A serine in one strand of the target, a DUF4871 domain-containing protein, offers hydrogen bonds from both its side chain and its backbone, amid nonpolar side chains and loop prolines. A helical minibinder of 63 residues lies across this site, at first using helices 1 and 3.

Target sequence: MMYRDRKFTILFAIVLFITGCATNTTKEEAEENATPKKDSPIDWQVRNDYLDDHGQILFSVLPDPNLTADKPYSYVFNFKESFDAYKNKELTIYAYHKEKEERITALSPKKISDPSPGYSSLEEFTTVIELPHSGLWRFEIVFDEEVYGDVIIEVDD

Starting binder: MMTEEEKREELEKKYKETFEKMNKKLVEIFAEGNPDKADEDEEFRKLFEEVMELYRELEKRRR

Folding the sequences together gives this model.
């Protein structure tokens, strides 16, 4: 029962700041135009899937058996909504390293165009990313400047 | 005679090997400066489809 005291007590106190600041954390947007989005604690457990509010997989990254740092490497993202949900939006992927607190742009903004004949979804988006460090990385998926979700992977030496 | 564990281990080995071939090919295509050609590259598409098939087979046999 004392599990909650070790780490969540601190994180829970951060959440209580919202209650103390009326309805909004006003520091996020009204006052600090370019405020980074770091108000929510990140759960840094490895997860290849991101779930929507109904518990359905919204997107995944395929597990990679030999993912290592300091090399260009293939990543396969599997987006589950119909293509119309993504069409004409700009996809950006940011990668955050837990220990070094480093962010890189893993995919520069890419506009999602009309599909090729016979291609009706973004189920198999493949790209090449080079990550400079081993350890835990968070891929943050962004469509049209709006965060869509994230996944956590572990990269080996 | 192959047990279920032996079948899974063989599939995992093949998945790793095929994934590495796909990775090498995609990295080569990207290094040539035209990443959109991956959709048209016959070798990459065959490797990618094999990876996806192996992945689906492994998911059926997850322990």
């Amino acid at each position: 029962m004392m599990y909650r005291d070790r780490k969540f007590t601190i994180l829970f106190a951060i959440v209580l700041f919202i209650t103390g600041c009326a309805t909004n954390t006003t520091k996020e947007e009204a006052e600090e135009n370019a405020t980074p989005k770091k108000d929510s604690p990140i759960d840094w457990q490895v997860r290849n899937d991101y779930l929507d509010d109904h518990g359905q997989i919204l997107f995944s990254v395929l597990p990679d058996p030999n993912l290592t740092a300091d090399k260009p490497y293939s990543y396969v993202f599997n987006f589950k909504e119909s293509f119309d949900a993504y069409k004409n939006k700009e996809l950006t992927i940011y990668a955050y390293h837990k220990e070094k607190e480093e962010r890189i742009t893993a995919l520069s903004p890419k506009k999602i165009s009309d599909p090729s004949p016979g291609y009706s979804s973004l189920e198999e988006f493949t790209t090449v990313i080079e990550l400079p460090h081993s350890g835990l990385w968070r891929f943050e998926i962004v469509f049209d400047e709006e965060v869509y979700g994230d996944v956590i992977i572990e990269v080996d030496d | 005679m192959m047990t279920e564990e032996e079948k899974r281990e063989e599939l995992e080995k093949k998945y790793k090997e095929t994934f590495e071939k796909m990775n090498k090919k995609l990295v080569e295509i990207f290094a040539e400066g035209n990443p959109d050609k991956a959709d048209e590259d016959e070798e990459f598409r065959k490797l990618f489809e094999e990876v996806m098939e192996l992945y689906r087979e492994l998911e059926k046999r997850r322990r």

All structures and binding outcomes here are computed predictions, and none comes from an experiment. Each trial changes the parent, meaning the best design so far.

## Trial 1: E20A

With E20A, the binder is predicted to bind more tightly. In helix 1, Glu20 hydrogen-bonds to target Tyr73, whereas alanine only grazes target Asn66. New hydrogen bonds, from binder Lys16 to target Asn66 and binder Asn23 to target Asp64, may outweigh the loss. The change is kept.

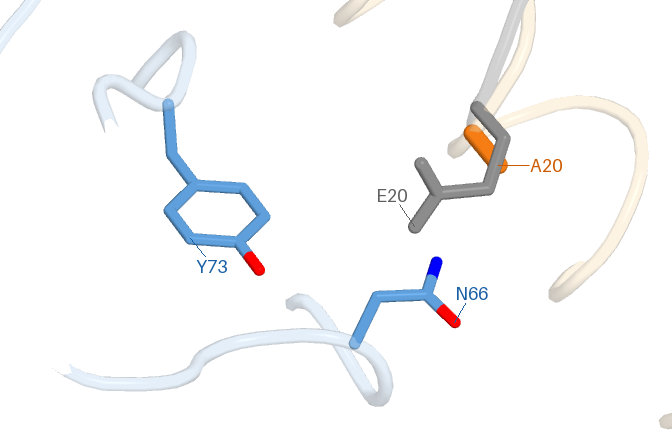
E20A beside target Asn66 and Tyr73, with the old side chain gray, the new one orange and target residues blue. Dashes in these pictures mark polar contacts in a single prediction; some don't hold up in repeat predictions, and the text doesn't count them.

## Trial 2: R45L

Modelling R45L suggests poorer binding. Arg45 in helix 3 brushes target loop residues Gly118 and Tyr119, while leucine makes no lasting contact. Such light contacts do little to explain the result.

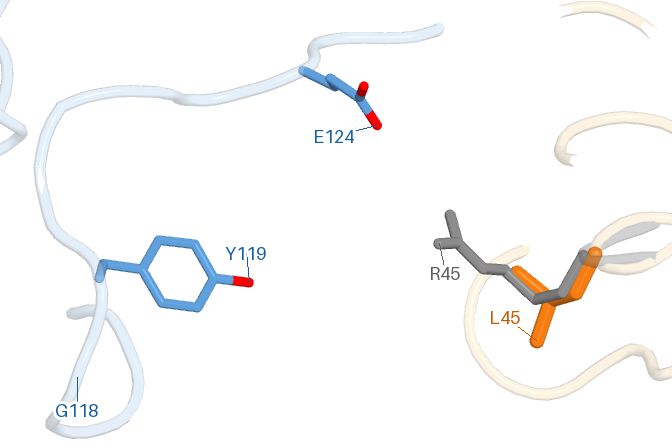
R45L with target Gly118, Tyr119 and Glu124.

## Trial 3: F30L

The computed read on F30L is a probable loss in affinity. Phe30 in helix 1 rests against target strand residues Thr127 and Val128. Leucine reaches only Val128, so it may cover this patch less well.

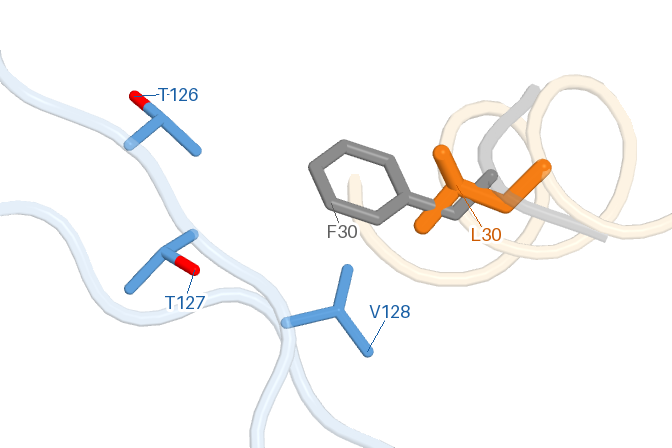
F30L with target Thr126, Thr127 and Val128.

## Trial 4: L26D

The L26D variant is expected to be less able to bind. Leu26 in helix 1 lies against target Ser74 and Val128. Aspartate keeps both contacts and adds a hydrogen bond to Ser74, but the binder shifts. Placing a charge against nonpolar Val128 probably costs more than that bond returns.

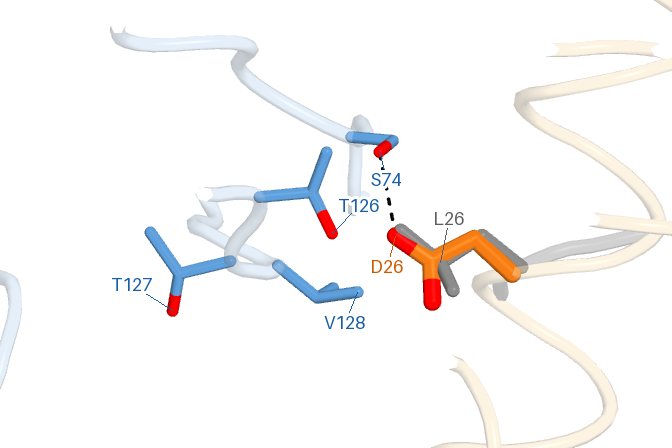
L26D with target Ser74 and Thr126 through Val128.

## Trial 5: A20F

With A20F, the modelled binder holds the target less tightly. The ring, like alanine, only skims target Asn66. Binder Phe19 regains contact with target Pro65, but binder Asn23 loses its bond to target Asp64. Taken with the earlier glutamate, this suggests that a small residue suits position 20.

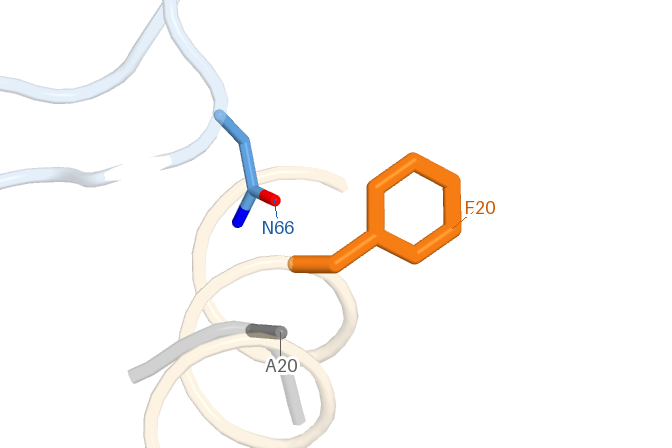
A20F beside target Asn66.

## Trial 6: F19Y and A38Q

Modelling F19Y with A38Q suggests better binding. In helix 1, Phe19 touches target Leu62 and Asp64; tyrosine touches Asp64 and Val76 and hydrogen-bonds to the target's Ser74 backbone. In helix 2, glutamine bonds to target Thr126, where alanine had no stable contact.

The binder shifts, shedding the two hydrogen bonds gained in trial 1. Both new polar groups find partners, but this trial cannot divide the credit. Both changes are carried forward.

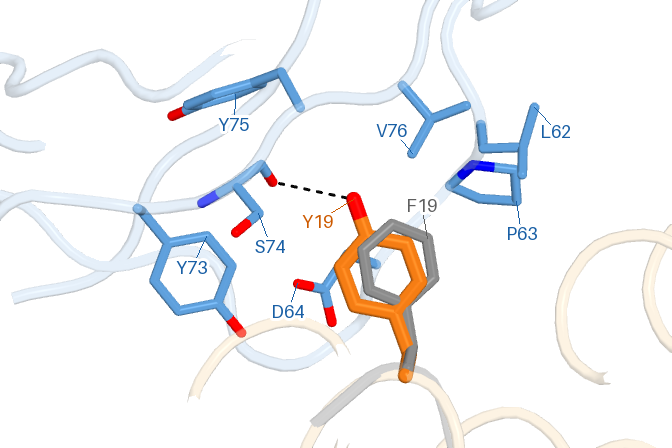
F19Y, with the old binder laid onto the new pose, among target Leu62 through Asp64 and Tyr73 through Val76.

## Trial 7: F30V

The prediction for F30V is a likely drop in affinity. Phenylalanine spans target Thr127 and Val128, but the short valine scarcely reaches Val128. The binder moves, and its Val27 also leaves target Val128 while its Asp39 loses a bond to target Ser116. Shortening this side chain seems to loosen the surrounding interface.

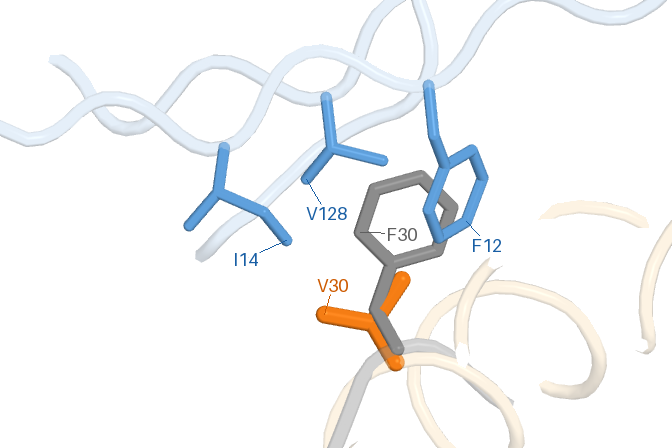
F30V, with the old binder laid onto the new pose, and target Phe12, Ile14 and Val128.

## Trial 8: Q38H

The Q38H variant is predicted to be far less able to bind. Glutamine's hydrogen bond to target Thr126 gives way to a glancing touch, and binder Asp39 parts from target Ser116. The rigid ring probably cannot place a polar group where the flexible amide does.

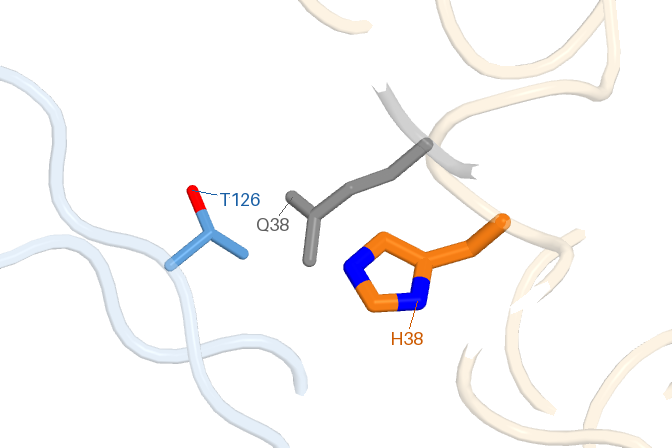
Q38H beside target Thr126.

## Trial 9: F48K

With F48K, the binder is expected to bind more tightly. Phe48 in helix 3 sits against target Val76, Glu124 and Thr126. Lysine stays against Glu124 and hydrogen-bonds to its backbone and to Thr126, so an amine plausibly suits this polar, acidic spot. Meanwhile binder Tyr19 gains a bond to the target's Leu62 backbone, and binder Tyr15 loses its bond to the target's Pro63 backbone. Lys48 joins the parent.

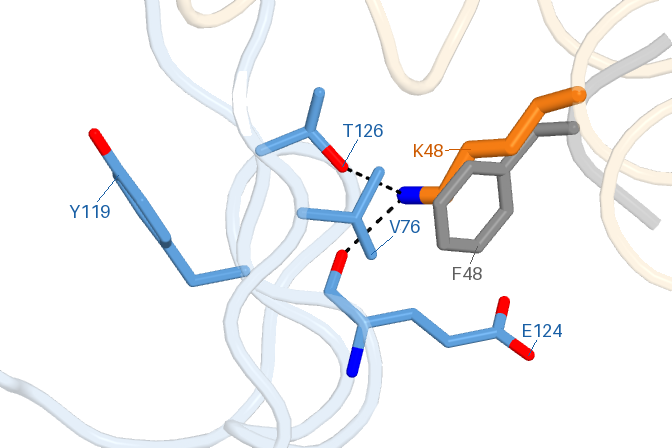
F48K with target Val76, Tyr119, Glu124 and Thr126.

## Trial 10: K48M

Modelling K48M points to weaker binding. Methionine contacts target Val76, Glu124 and Thr126, as phenylalanine did, but makes neither of lysine's hydrogen bonds. Binder Tyr19 also loses two bonds to the target backbone. Both nonpolar residues trail lysine, which supports a role for its amine.

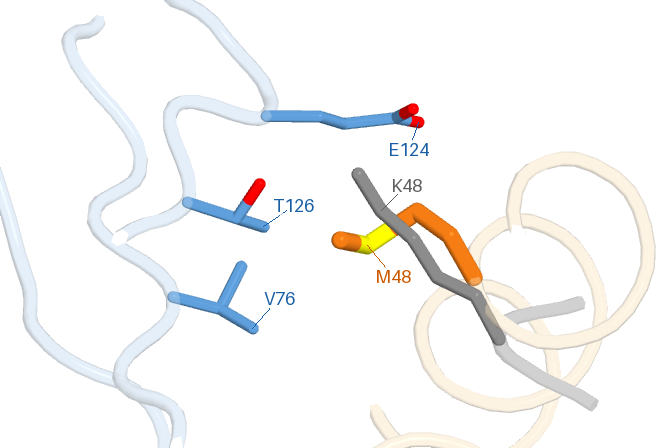
K48M with target Val76, Glu124 and Thr126.

## Trial 11: F30K

The computed read on F30K is probably no real difference in affinity. Lysine keeps target Val128 and gives up Thr127. Leucine did the same in an earlier parent and fared worse, so the contacts alone do not explain the tolerance; lysine's longer reach may help. The parent retains Phe30.

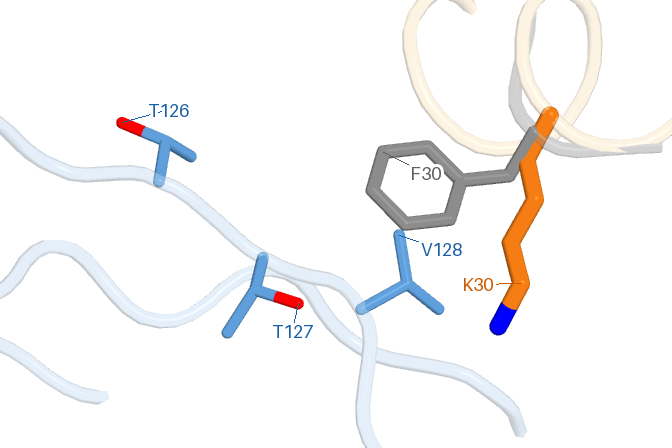
F30K with target Thr126, Thr127 and Val128.

## Trial 12: V27Y

V27Y is predicted to leave the binder much less able to bind. Val27 in helix 1 touches both target Pro72 and Val128, while tyrosine keeps only Pro72. Binder Tyr19 also loses its bond to the target's Asp64 backbone. The ring may be too bulky to sit where valine does.

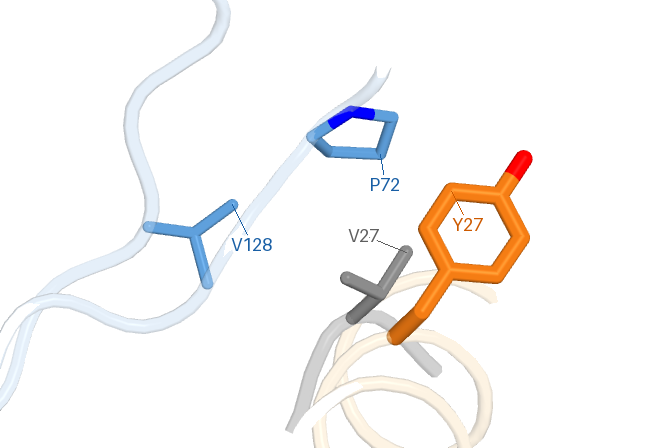
V27Y with target Pro72 and Val128.

## Trial 13: Y15F

With Y15F, predicted binding is tighter. In this parent, Tyr15 of helix 1 leans on target Pro65 without a hydrogen bond to the target. Phenylalanine keeps Pro65 and adds target Leu62. Removing an unpaired hydroxyl probably lets the ring settle onto this nonpolar patch. The change is kept.

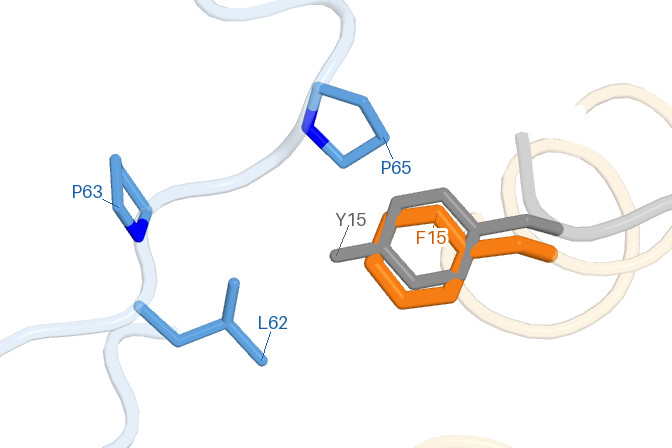
Y15F with target Leu62, Pro63 and Pro65.

## Trial 14: M52L

Modelling M52L suggests much poorer binding. Met52 in helix 3 bridges target Leu62 and Val76, whereas leucine meets target Glu124 instead. Binder Tyr19 also loses its hold on target Leu62 and Pro63. An unbranched, flexible chain seems to fit here in a way that branched leucine cannot.

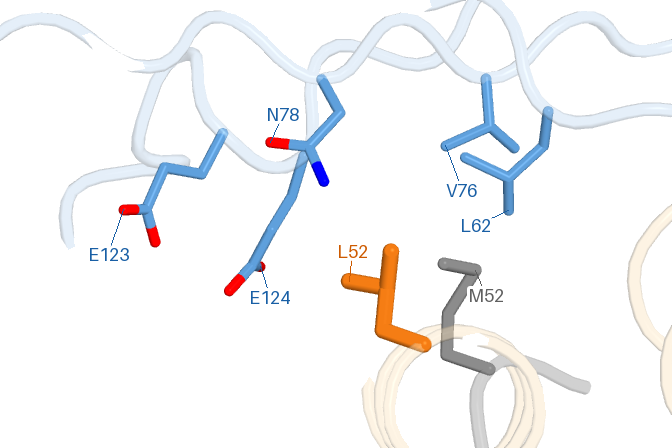
M52L with target Leu62, Val76, Asn78, Glu123 and Glu124.

## Trial 15: K16R

The prediction for K16R is about the same affinity. Arginine in helix 1 keeps lysine's contact with target Pro65 and adds hydrogen bonds to that residue's backbone and to target Asn66. These may merely replace bonds to water. Lys16 stays.

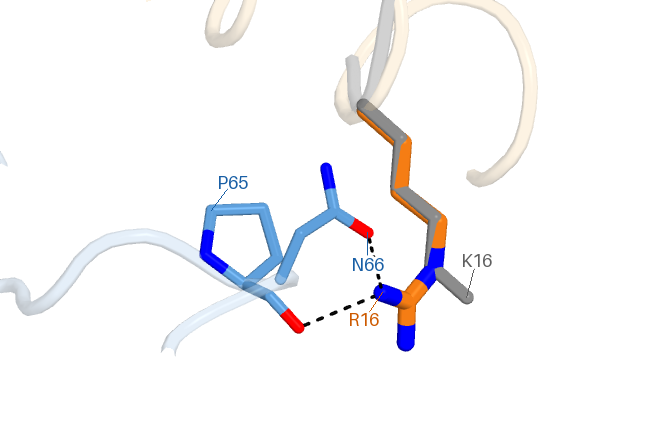
K16R with target Pro65 and Asn66.

## Trial 16: L26I

The L26I variant is expected to bind about as well as the parent. Both isomers rest on target Thr126 and Val128, suggesting that nonpolar character matters more here than branching. Leu26 stays.

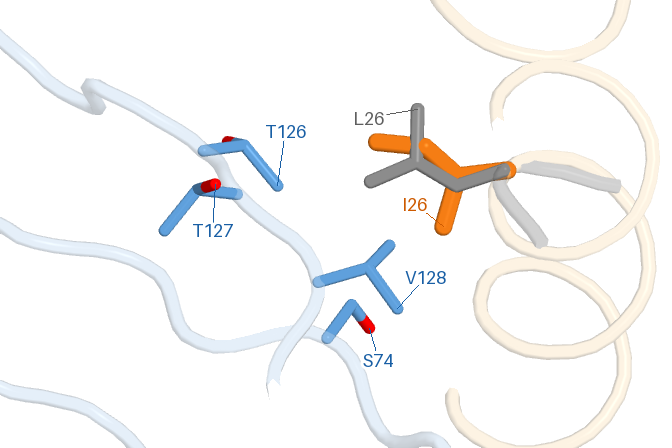
L26I with target Ser74 and Thr126 through Val128.

## Trial 17: Q38A

With Q38A, the binder is predicted to bind less tightly. Glutamine bonds to the backbone of target Thr126 in this parent, and alanine has no lasting contact. This reversal isolates one change from trial 6 and indicates that Gln38 contributes in its own right, probably through that bond.

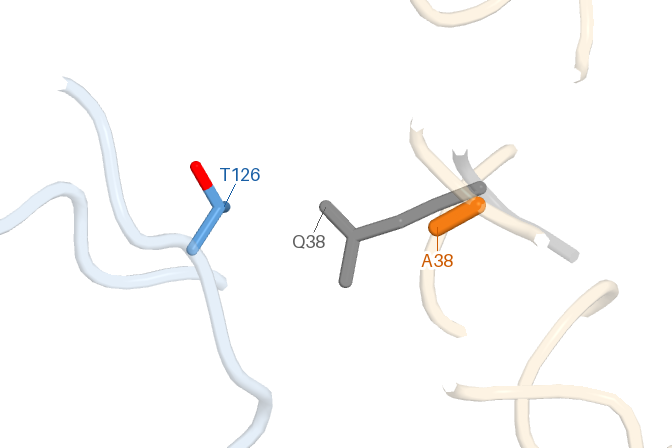
Q38A beside target Thr126.

## Trial 18: L26R and F30I

Modelling L26R with F30I suggests far weaker binding. Arginine keeps leucine's contacts with target Thr126 and Val128 and adds a bond to the Thr126 backbone. Isoleucine loses target Thr127 and hardly meets Val128. Binder Val27 comes away from target Pro72 and Val128, and the salt bridge from binder Asp36 to target Lys110 breaks. Disrupted packing is a likely cause, though neither change can be blamed alone.

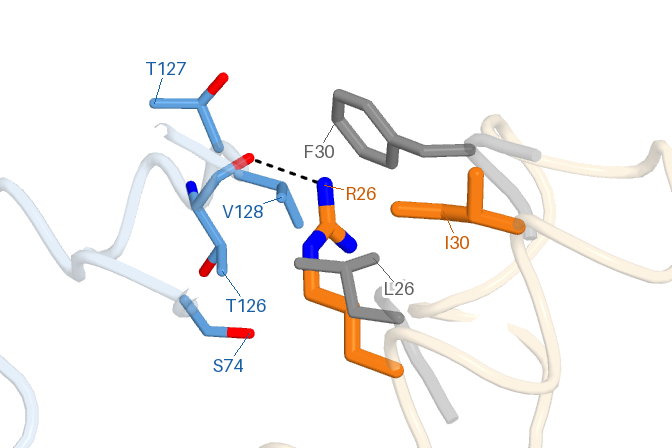
L26R and F30I with target Ser74 and Thr126 through Val128.

## The resulting design

The best design carries Y15F, F19Y, E20A, A38Q and F48K. It is predicted to bind far better than the start, with a confidently modelled interface.

Final binder: MMTEEEKREELEKKFKETYAKMNKKLVEIFAEGNPDKQDEDEEFRKLKEEVMELYRELEKRRR

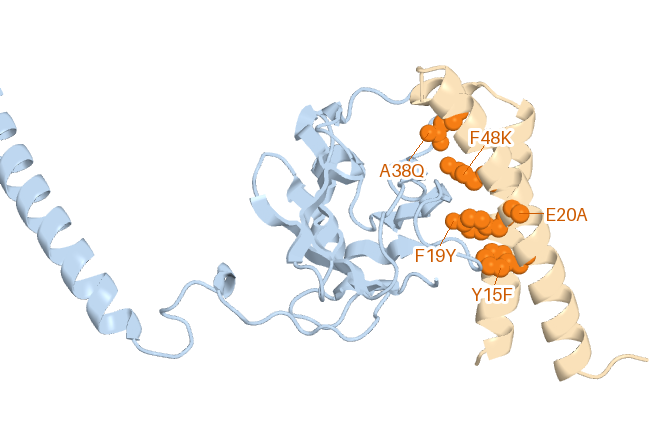
The whole final complex, with the target pale blue, the binder pale orange and side chains that differ from the start as orange spheres.

## What the target wants

The predictions favor hydrogen bonds to the target's backbone, flanked by closely fitted nonpolar side chains. Binder Tyr19 bonds to the backbone of target Leu62, Asp64 and Ser74, and binder Asn23 to that of Pro72 and Ser74, though neither is tested alone. Long, flexible polar residues, Gln38 and Lys48 in the binder, suit the stretch around target Glu124 and Thr126.

For packing, the predictions favor binder Phe15 against target Leu62 and Pro65, and binder Met52 across target Leu62 and Val76. Around target Val128, the binder does best with leucine or isoleucine at 26, valine at 27 and phenylalanine at 30, where lysine is also tolerated. Binder position 20 is best kept small, and 45 prefers arginine to leucine.

The predictions disfavor aspartate at binder position 26, leucine or valine at 30, alanine at 38 and phenylalanine or methionine at 48. The costliest single changes in predicted binding put tyrosine at 27, histidine at 38 or leucine at 52.